Interviewer: A serine on one of the target's strands meets the binder through both its side chain and its backbone. The target is a DUF1902 domain-containing protein from Geobacter sp.: MKDDRLVYSAEQQINDEHYCISVYCRSDGRHYAKTFLSETDIIINDGSSLEEVLRIHRDLLPLAVTSRRSREILRSPRQELQEA

The starting binder is a nanobody, numbered sequentially along its chain: QVQLVESGGGLVQAGGSLRLSCAASGRTSSIFVMGWFRQAPGKEREFVAAILWSIGDAYYADSVKGRFTISRDNAKNTVYLQMNSLKPEDTAVYYCAAKRGTGGYVDDPGSYGYWGQGTQVTVSS

In silico complex, binder last:
Amino acid sequence: MKDDRLVYSAEQQINDEHYCISVYCRSDGRHYAKTFLSETDIIINDGSSLEEVLRIHRDLLPLAVTSRRSREILRSPRQELQEA
Amino acid sequence: QVQLVESGGGLVQAGGSLRLSCAASGRTSSIFVMGWFRQAPGKEREFVAAILWSIGDAYYADSVKGRFTISRDNAKNTVYLQMNSLKPEDTAVYYCAAKRGTGGYVDDPGSYGYWGQGTQVTVSS
């Protein structure tokens, strides 16, 4: 029940796609960043400050996106090979 | 470039409602956040509400929580502000604004690169 405040937004480009990073500040001063890959697939990282959480989220978001793409390749390997 | 056009302002009695609209045109694919700001005479422009364009998460200034609702219709490239339980203190020129993906605080007018012309809302007692 959050008085969490959306305080910051930015984009990050990964493999020619743009991802939105939204950062929220909790009442205790801790921050967390979110990127929605879908309505049910949300990447979240927390930290003690805006600067820290942005660094963490930007470092980890490409890994999370890559993991999703690897699972998609296993479902449809022929389709992904044709893109290369 | 993005063009923003507000509409729906007017004169209303306290306790009444208004719905503002902001139609976006041009290169709207670059928009990440849409926001509403307002400015009363002699005061600084203040944040009212913002919405993440892609997913519709909304965020409100404390002074309007529970009374105002921001929403969007991506098919029409339009954002709305439903203003209920209006008070004389809500009297202001309301501006629609759009923020690109450049990092910035969502309640800071300096983070927004595109602005509408403003629409007057006047709440009489």
């Amino acid at each position: 029940m959050k008085d969490d405040r959306l305080v910051y937004s930015a984009e990050q480009q990964i493999n020619d796609e743009h991802y939105c990073i939204s950062v929220y500040c909790r009442s205790d001063g801790r921050h967390y960043a979110k990127t929605f890959l879908s309505e049910t697939d949300i990447i979240i990282n927390d930290g003690s400050s805006l600067e820290e959480v942005l660094r963490i989220h930007r470092d980890l978001l490409p890994l999370a996106v890559t993991s999703r793409r690897s699972r998609e390749i296993l479902r449809s390997p022929r389709q992904e090979l044709q893109e290369a | 470039q993005v063009q923003l056009v507000e509409s729906g302002g007017g004169l209303v009695q306290a306790g009444g409602s208004l719905r503002l609209s902001c139609a976006a045109s041009g290169r709207t694919s670059s928009i990440f956040v849409m926001g509403w700001f307002r400015q009363a005479p002699g005061k600084e422009r203040e944040f009212v509400a913002a919405i993440l364009w892609s997913i519709g998460d909304a965020y409100y200034a404390d002074s309007v929580k529970g009374r105002f609702t921001i929403s969007r219709d991506n098919a029409k490239n339009t954002v709305y502000l439903q203003m209920n339980s209006l008070k004389p203190e809500d009297t202001a020129v309301y501006y629609c604004a759009a923020k690109r993906g450049t990092g910035g605080y969502v309640d800071d007018p300096g983070s927004y690169g595109y602005w509408g012309q403003g629409t007057q809302v006047t709440v009489s007692s």

How do they meet?

Designer: That serine is Ser9. The binder's CDR3 runs alongside it, pairing backbones with target Val7, Ser9 and Glu11, while CDR1 and CDR2 lie against the neighbouring sheet. All structures and outcomes here come from computation, and none is measured. Each design changes the template, meaning the best design so far.

Interviewer: Does p.Gly101Tyr, in CDR3, bind more tightly or more loosely than the template?

Designer: More loosely, by prediction. Gly101 makes a backbone hydrogen bond with target Glu11, and with tyrosine no reliable pose emerges. The ring may crowd that close approach.

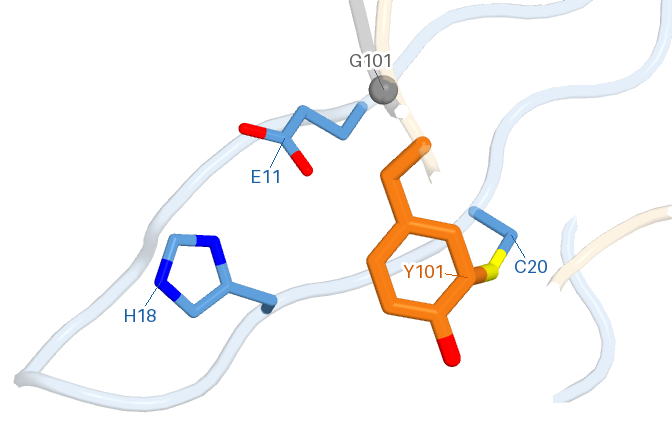
The change p.Gly101Tyr near target Glu11, His18 and Cys20, with the old side chain gray, the new one orange and target residues blue. Here and below, any dashes link polar atoms that lie close in one sampled model; the discussion ignores those that don't recur across predictions.

Interviewer: Is p.Lys99Thr a help, a hindrance or neither?

Designer: A predicted hindrance. Lys99 in CDR3 hydrogen-bonds to both the backbone and side chain of target Ser9. The variant's placement is uncertain, and threonine is probably too short to make those bonds.

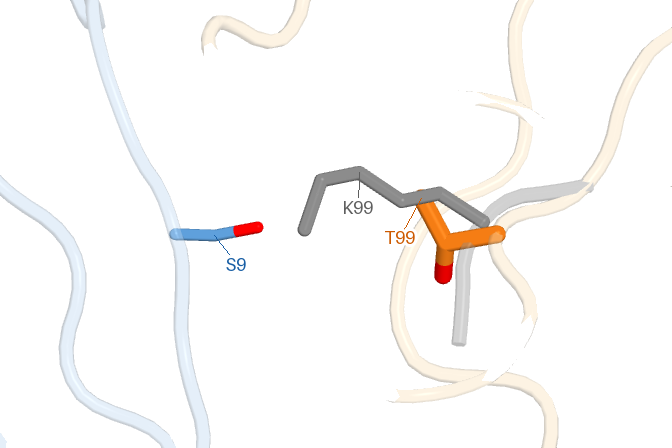
The p.Lys99Thr variant laid onto the earlier pose, beside target Ser9.

Interviewer: Is p.Phe32Tyr, in CDR1, a stronger binder or a weaker one?

Designer: A stronger one, as modelled. The ring still rests against target Glu11 and Cys20, and a hydrogen bond to Glu11 appears, plausibly through the added hydroxyl. This becomes the template.

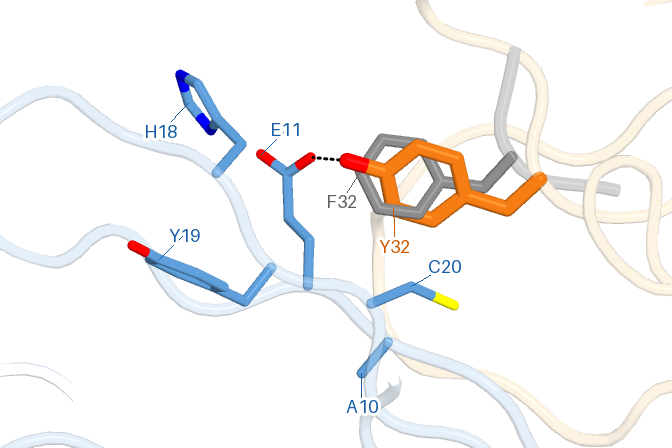
The change p.Phe32Tyr with target Ala10, Glu11, His18, Tyr19 and Cys20.

Interviewer: Does p.Leu52Val, in CDR2, do anything to binding?

Designer: Yes, it is predicted to weaken it. Leucine lies against target Ser22, whereas valine meets Leu6. Binder Asp57 gains a salt bridge with target Lys34, but that apparently cannot offset the altered fit.

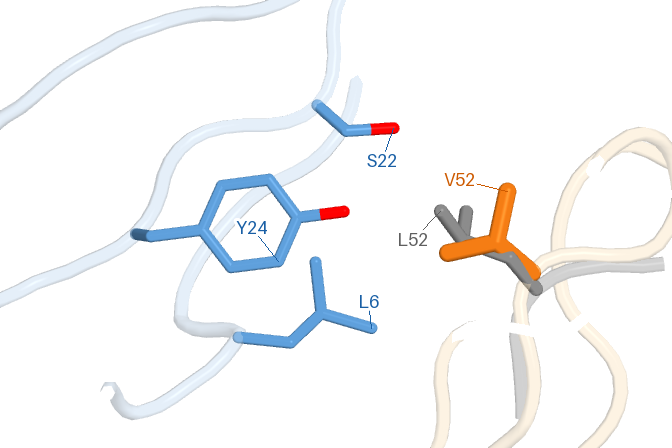
The change p.Leu52Val with target Leu6, Ser22 and Tyr24.

Interviewer: Is p.Gly101Arg likely to be harmful?

Designer: Yes, very harmful in the prediction. Arginine might seem a natural partner for target Glu11, yet glycine's backbone bond gives way to an unresolved pose. As with tyrosine, bulk may be the obstacle.

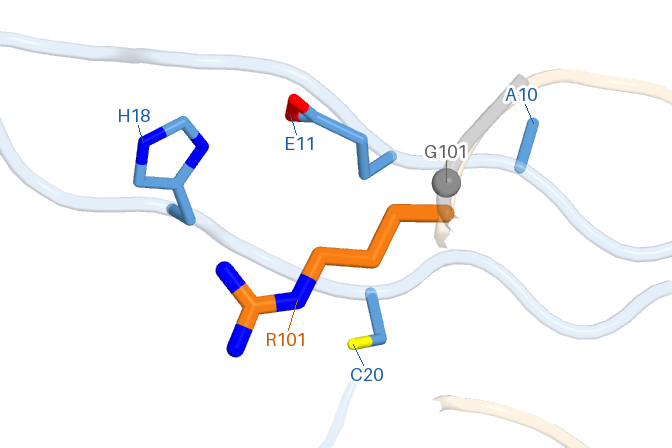
The change p.Gly101Arg with target Ala10, Glu11, His18 and Cys20.

Interviewer: Does p.Gly101Ile tighten or loosen binding?

Designer: It is expected to loosen it greatly. Again no dependable pose forms. A side chain branching next to the backbone may obstruct the pairing with target Glu11.

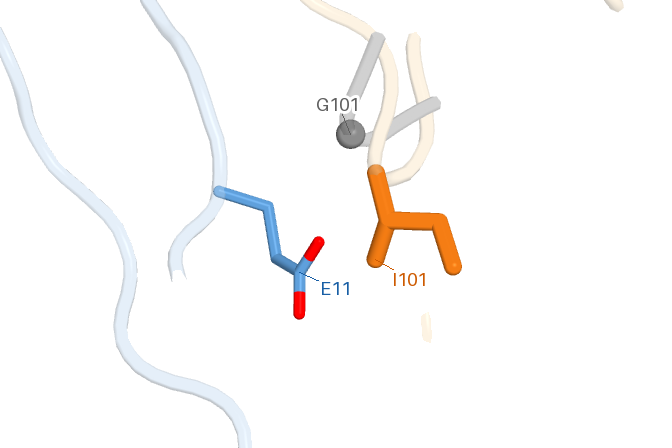
The change p.Gly101Ile beside target Glu11.

Interviewer: What is your verdict on p.Leu52Ile?

Designer: A major hindrance, as computed. Leucine's contact with target Ser22 gives way to an uncertain placement. Since the two residues are isomers, shape probably matters here: isoleucine, like valine, branches closer to the backbone.

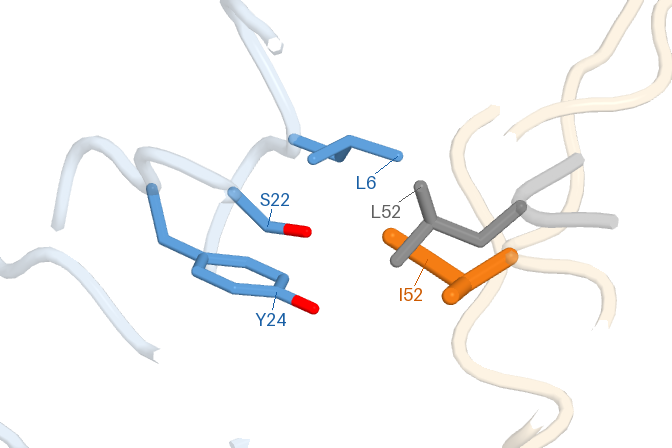
The change p.Leu52Ile with target Leu6, Ser22 and Tyr24.

Interviewer: Which describes p.Thr102Arg, stronger or weaker?

Designer: Neither; predicted binding is about equal. Both residues only graze target Ser9 from CDR3, which may explain the tolerance. Binder Tyr59 loses its hydrogen bond to target Arg5 without evident cost. The template stays.

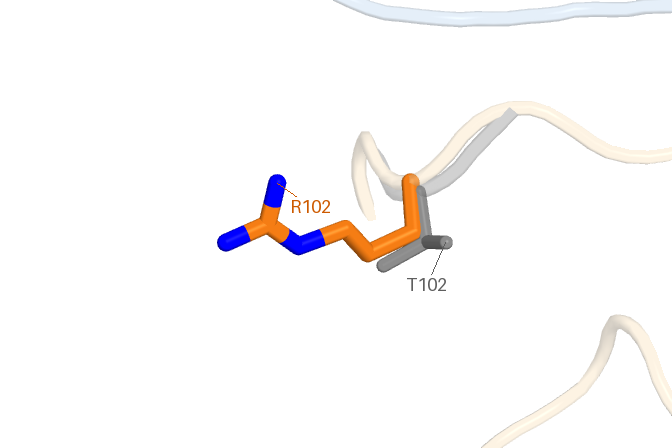
The change p.Thr102Arg, with no target residue near enough to draw.

Interviewer: Does p.Val33Ala affect binding at all?

Designer: Yes, it sharply weakens modelled binding. Val33 in CDR1 hardly reaches target Ser9, yet alanine leaves the pose in doubt. The contacts don't explain this; valine may support the binder's own loops.

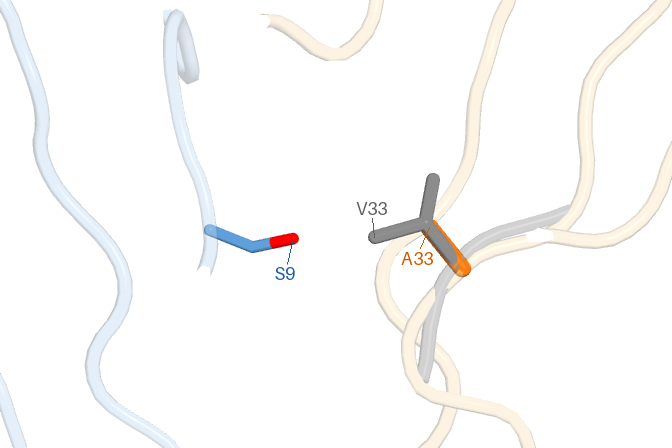
The p.Val33Ala variant laid onto the earlier pose, near target Ser9.

Interviewer: Would p.Tyr105Val be harmful?

Designer: Yes, severely, the prediction says. Tyr105 in CDR3 lies against target Tyr8 and the helix residue Leu50. No credible pose remains with valine, which is probably too small to cover both.

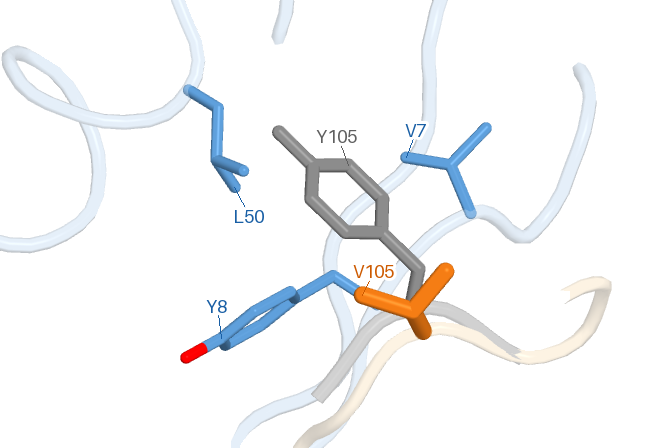
The p.Tyr105Val variant laid onto the earlier pose, with target Val7, Tyr8 and Leu50.

Interviewer: Does p.Ile55Gly, in CDR2, bind more tightly or more loosely?

Designer: More tightly, by prediction. Isoleucine presses on target Phe36, which glycine merely brushes. Binder Ser54 now meets that ring and Asp57 forms a salt bridge with target Lys34, though Tyr32 loses its bond to Glu11. Shedding bulk may let the loop settle better. This is the new template.

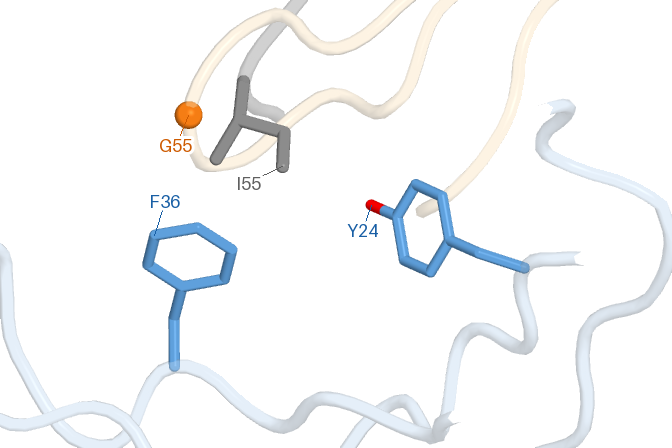
The change p.Ile55Gly with target Tyr24 and Phe36.

Interviewer: Does p.Leu52Asn help or hinder?

Designer: It is predicted to hinder. Leucine now touches target Ser22 and Phe36. Asparagine instead meets Leu6 and hydrogen-bonds to Ser22 and Tyr24. Partly burying an amide costs it bonds to water, so these new bonds may not repay the lost hydrophobic packing.

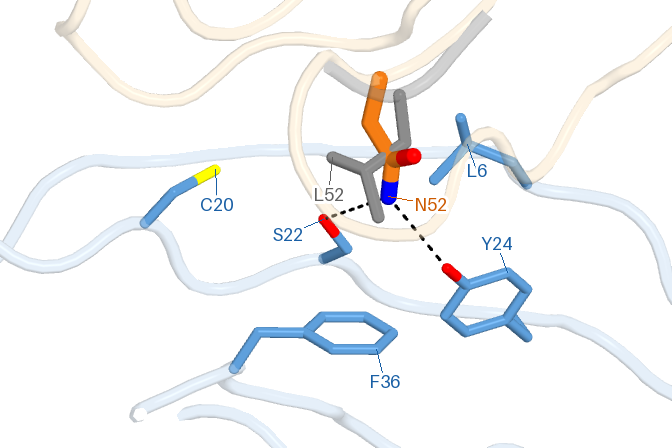
The change p.Leu52Asn with target Leu6, Cys20, Ser22, Tyr24 and Phe36.

Interviewer: Is p.Val106Leu, in CDR3, stronger or weaker?

Designer: Weaker, as modelled. Leucine keeps valine's backbone bond to target Val7 and its packing from Leu6 to Tyr8, and adds Ser9. Binder Leu52 and Tyr105 gain contacts too, so the contacts don't explain the decline. Valine's preference for strand geometry might.

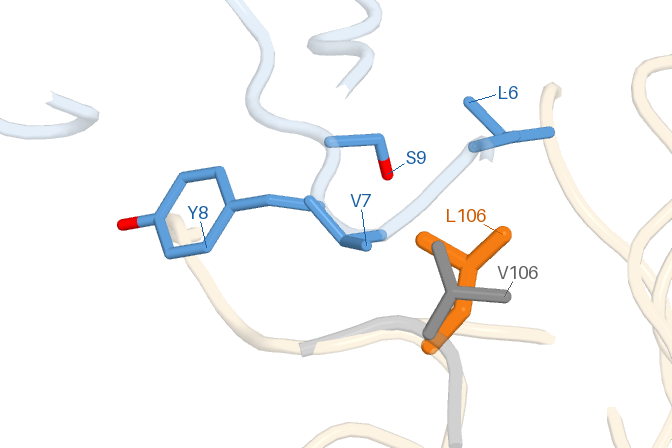
The change p.Val106Leu with target Leu6, Val7, Tyr8 and Ser9.

Interviewer: Does p.Gly101Pro do anything to binding?

Designer: Yes, it is predicted to strengthen it. Proline keeps the backbone bond with target Glu11 and adds packing against it, while binder Tyr32 regains its hydrogen bond there. Unlike the larger replacements, this compact ring may fit while also steadying the loop. It joins the template.

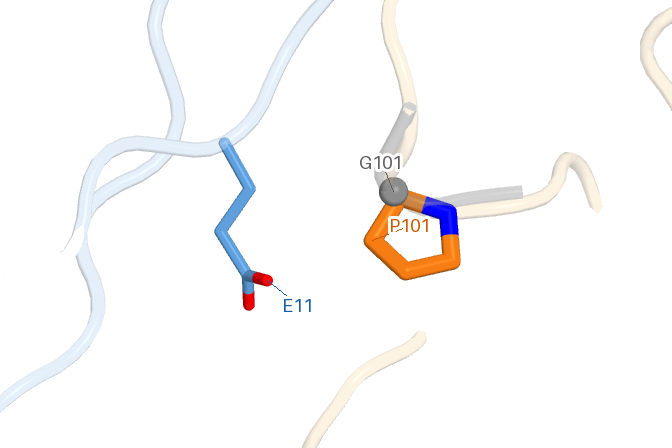
The change p.Gly101Pro beside target Glu11.

Interviewer: Is p.Tyr105Trp likely to do harm?

Designer: No, it is computed as roughly neutral. Tryptophan preserves the contacts with target Tyr8 and Leu50 and also reaches Val7. Either aromatic ring seems to cover the patch, and the template keeps tyrosine.

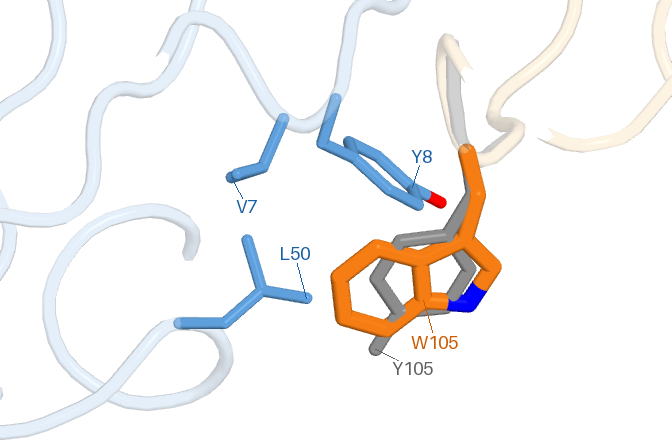
The change p.Tyr105Trp with target Val7, Tyr8 and Leu50.

Interviewer: Is binding tighter or looser with p.Gly55Tyr?

Designer: Much looser, in the prediction. Tyrosine packs against target Phe36, which glycine only skims, but binder Leu52 loses that ring and Tyr32 loses its hold on Glu11. New contacts arise with target Leu6, Ser9 and Ala10, suggesting that the bulk shifts the binder into a poorer position.

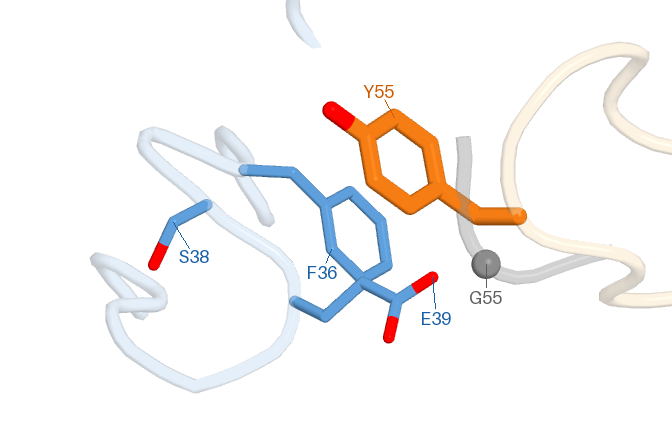
The change p.Gly55Tyr with target Phe36, Ser38 and Glu39.

Interviewer: On the present template, is p.Tyr105Val a help or a hindrance?

Designer: Again a large predicted hindrance. Without the ring against target Tyr8 and Leu50, no trustworthy pose appears. The intervening gains apparently cannot replace that packing.

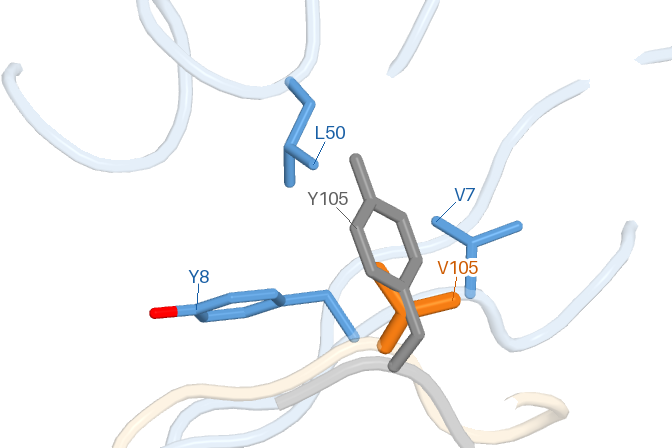
The change p.Tyr105Val with target Val7, Tyr8 and Leu50.

Interviewer: Does p.Thr102Pro make a stronger binder or a weaker one?

Designer: A far weaker one, as modelled. Threonine lightly touches target Ser9 and Ala10; proline makes no lasting contact. Binder Pro101 and Tyr32 lose their hydrogen bonds to Glu11, and Tyr59 leaves Leu6. Since arginine is tolerated here, proline's backbone constraint is the likely cause.

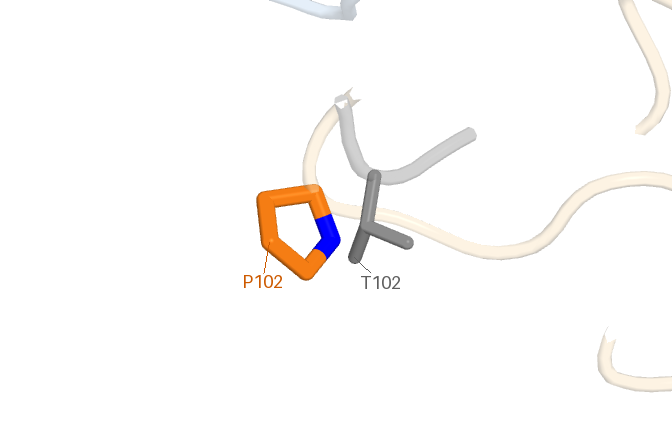
The change p.Thr102Pro, with no target residue near enough to draw.

Interviewer: Which design comes out best overall?

Designer: The one carrying p.Phe32Tyr, p.Ile55Gly and p.Gly101Pro. Its predicted binding is far better than the starting binder's, and its interface is modelled with confidence. Its sequence is: QVQLVESGGGLVQAGGSLRLSCAASGRTSSIYVMGWFRQAPGKEREFVAAILWSGGDAYYADSVKGRFTISRDNAKNTVYLQMNSLKPEDTAVYYCAAKRPTGGYVDDPGSYGYWGQGTQVTVSS

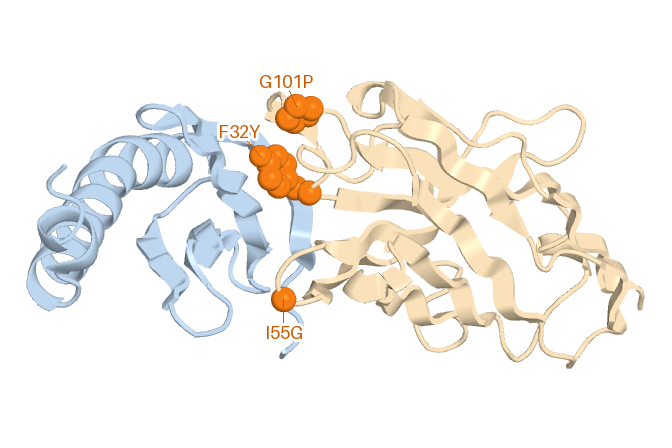
The whole final complex, target pale blue and binder pale orange, with side chains that differ from the start as orange spheres.

Interviewer: What does this target want from a binder?

Designer: The predictions favor a CDR3 paired with the target's strand: binder Val106 with Val7, Gly104 with Ser9 and Pro101 with Glu11. They favor a long hydrogen-bond donor, lysine, at binder position 99 for Ser9, an aromatic ring at 105 for Tyr8 and Leu50, and tyrosine at 32 to pack against and bond with Glu11.

In CDR2, they favor leucine at 52 against target Ser22 and Phe36, and glycine at 55, with Ser54 beside Phe36. Binder Asp57 engages Tyr24 and Lys34, and Tyr59 covers Arg5 and Leu6, though neither is varied here.

They disfavor large side chains at binder positions 55 and 101, proline at 102, shorter residues at 33, 99 and 105, leucine at 106, and valine, isoleucine or asparagine at 52. Added contacts alone do not ensure better predicted binding; side chains that suit the strand pairing appear to matter more.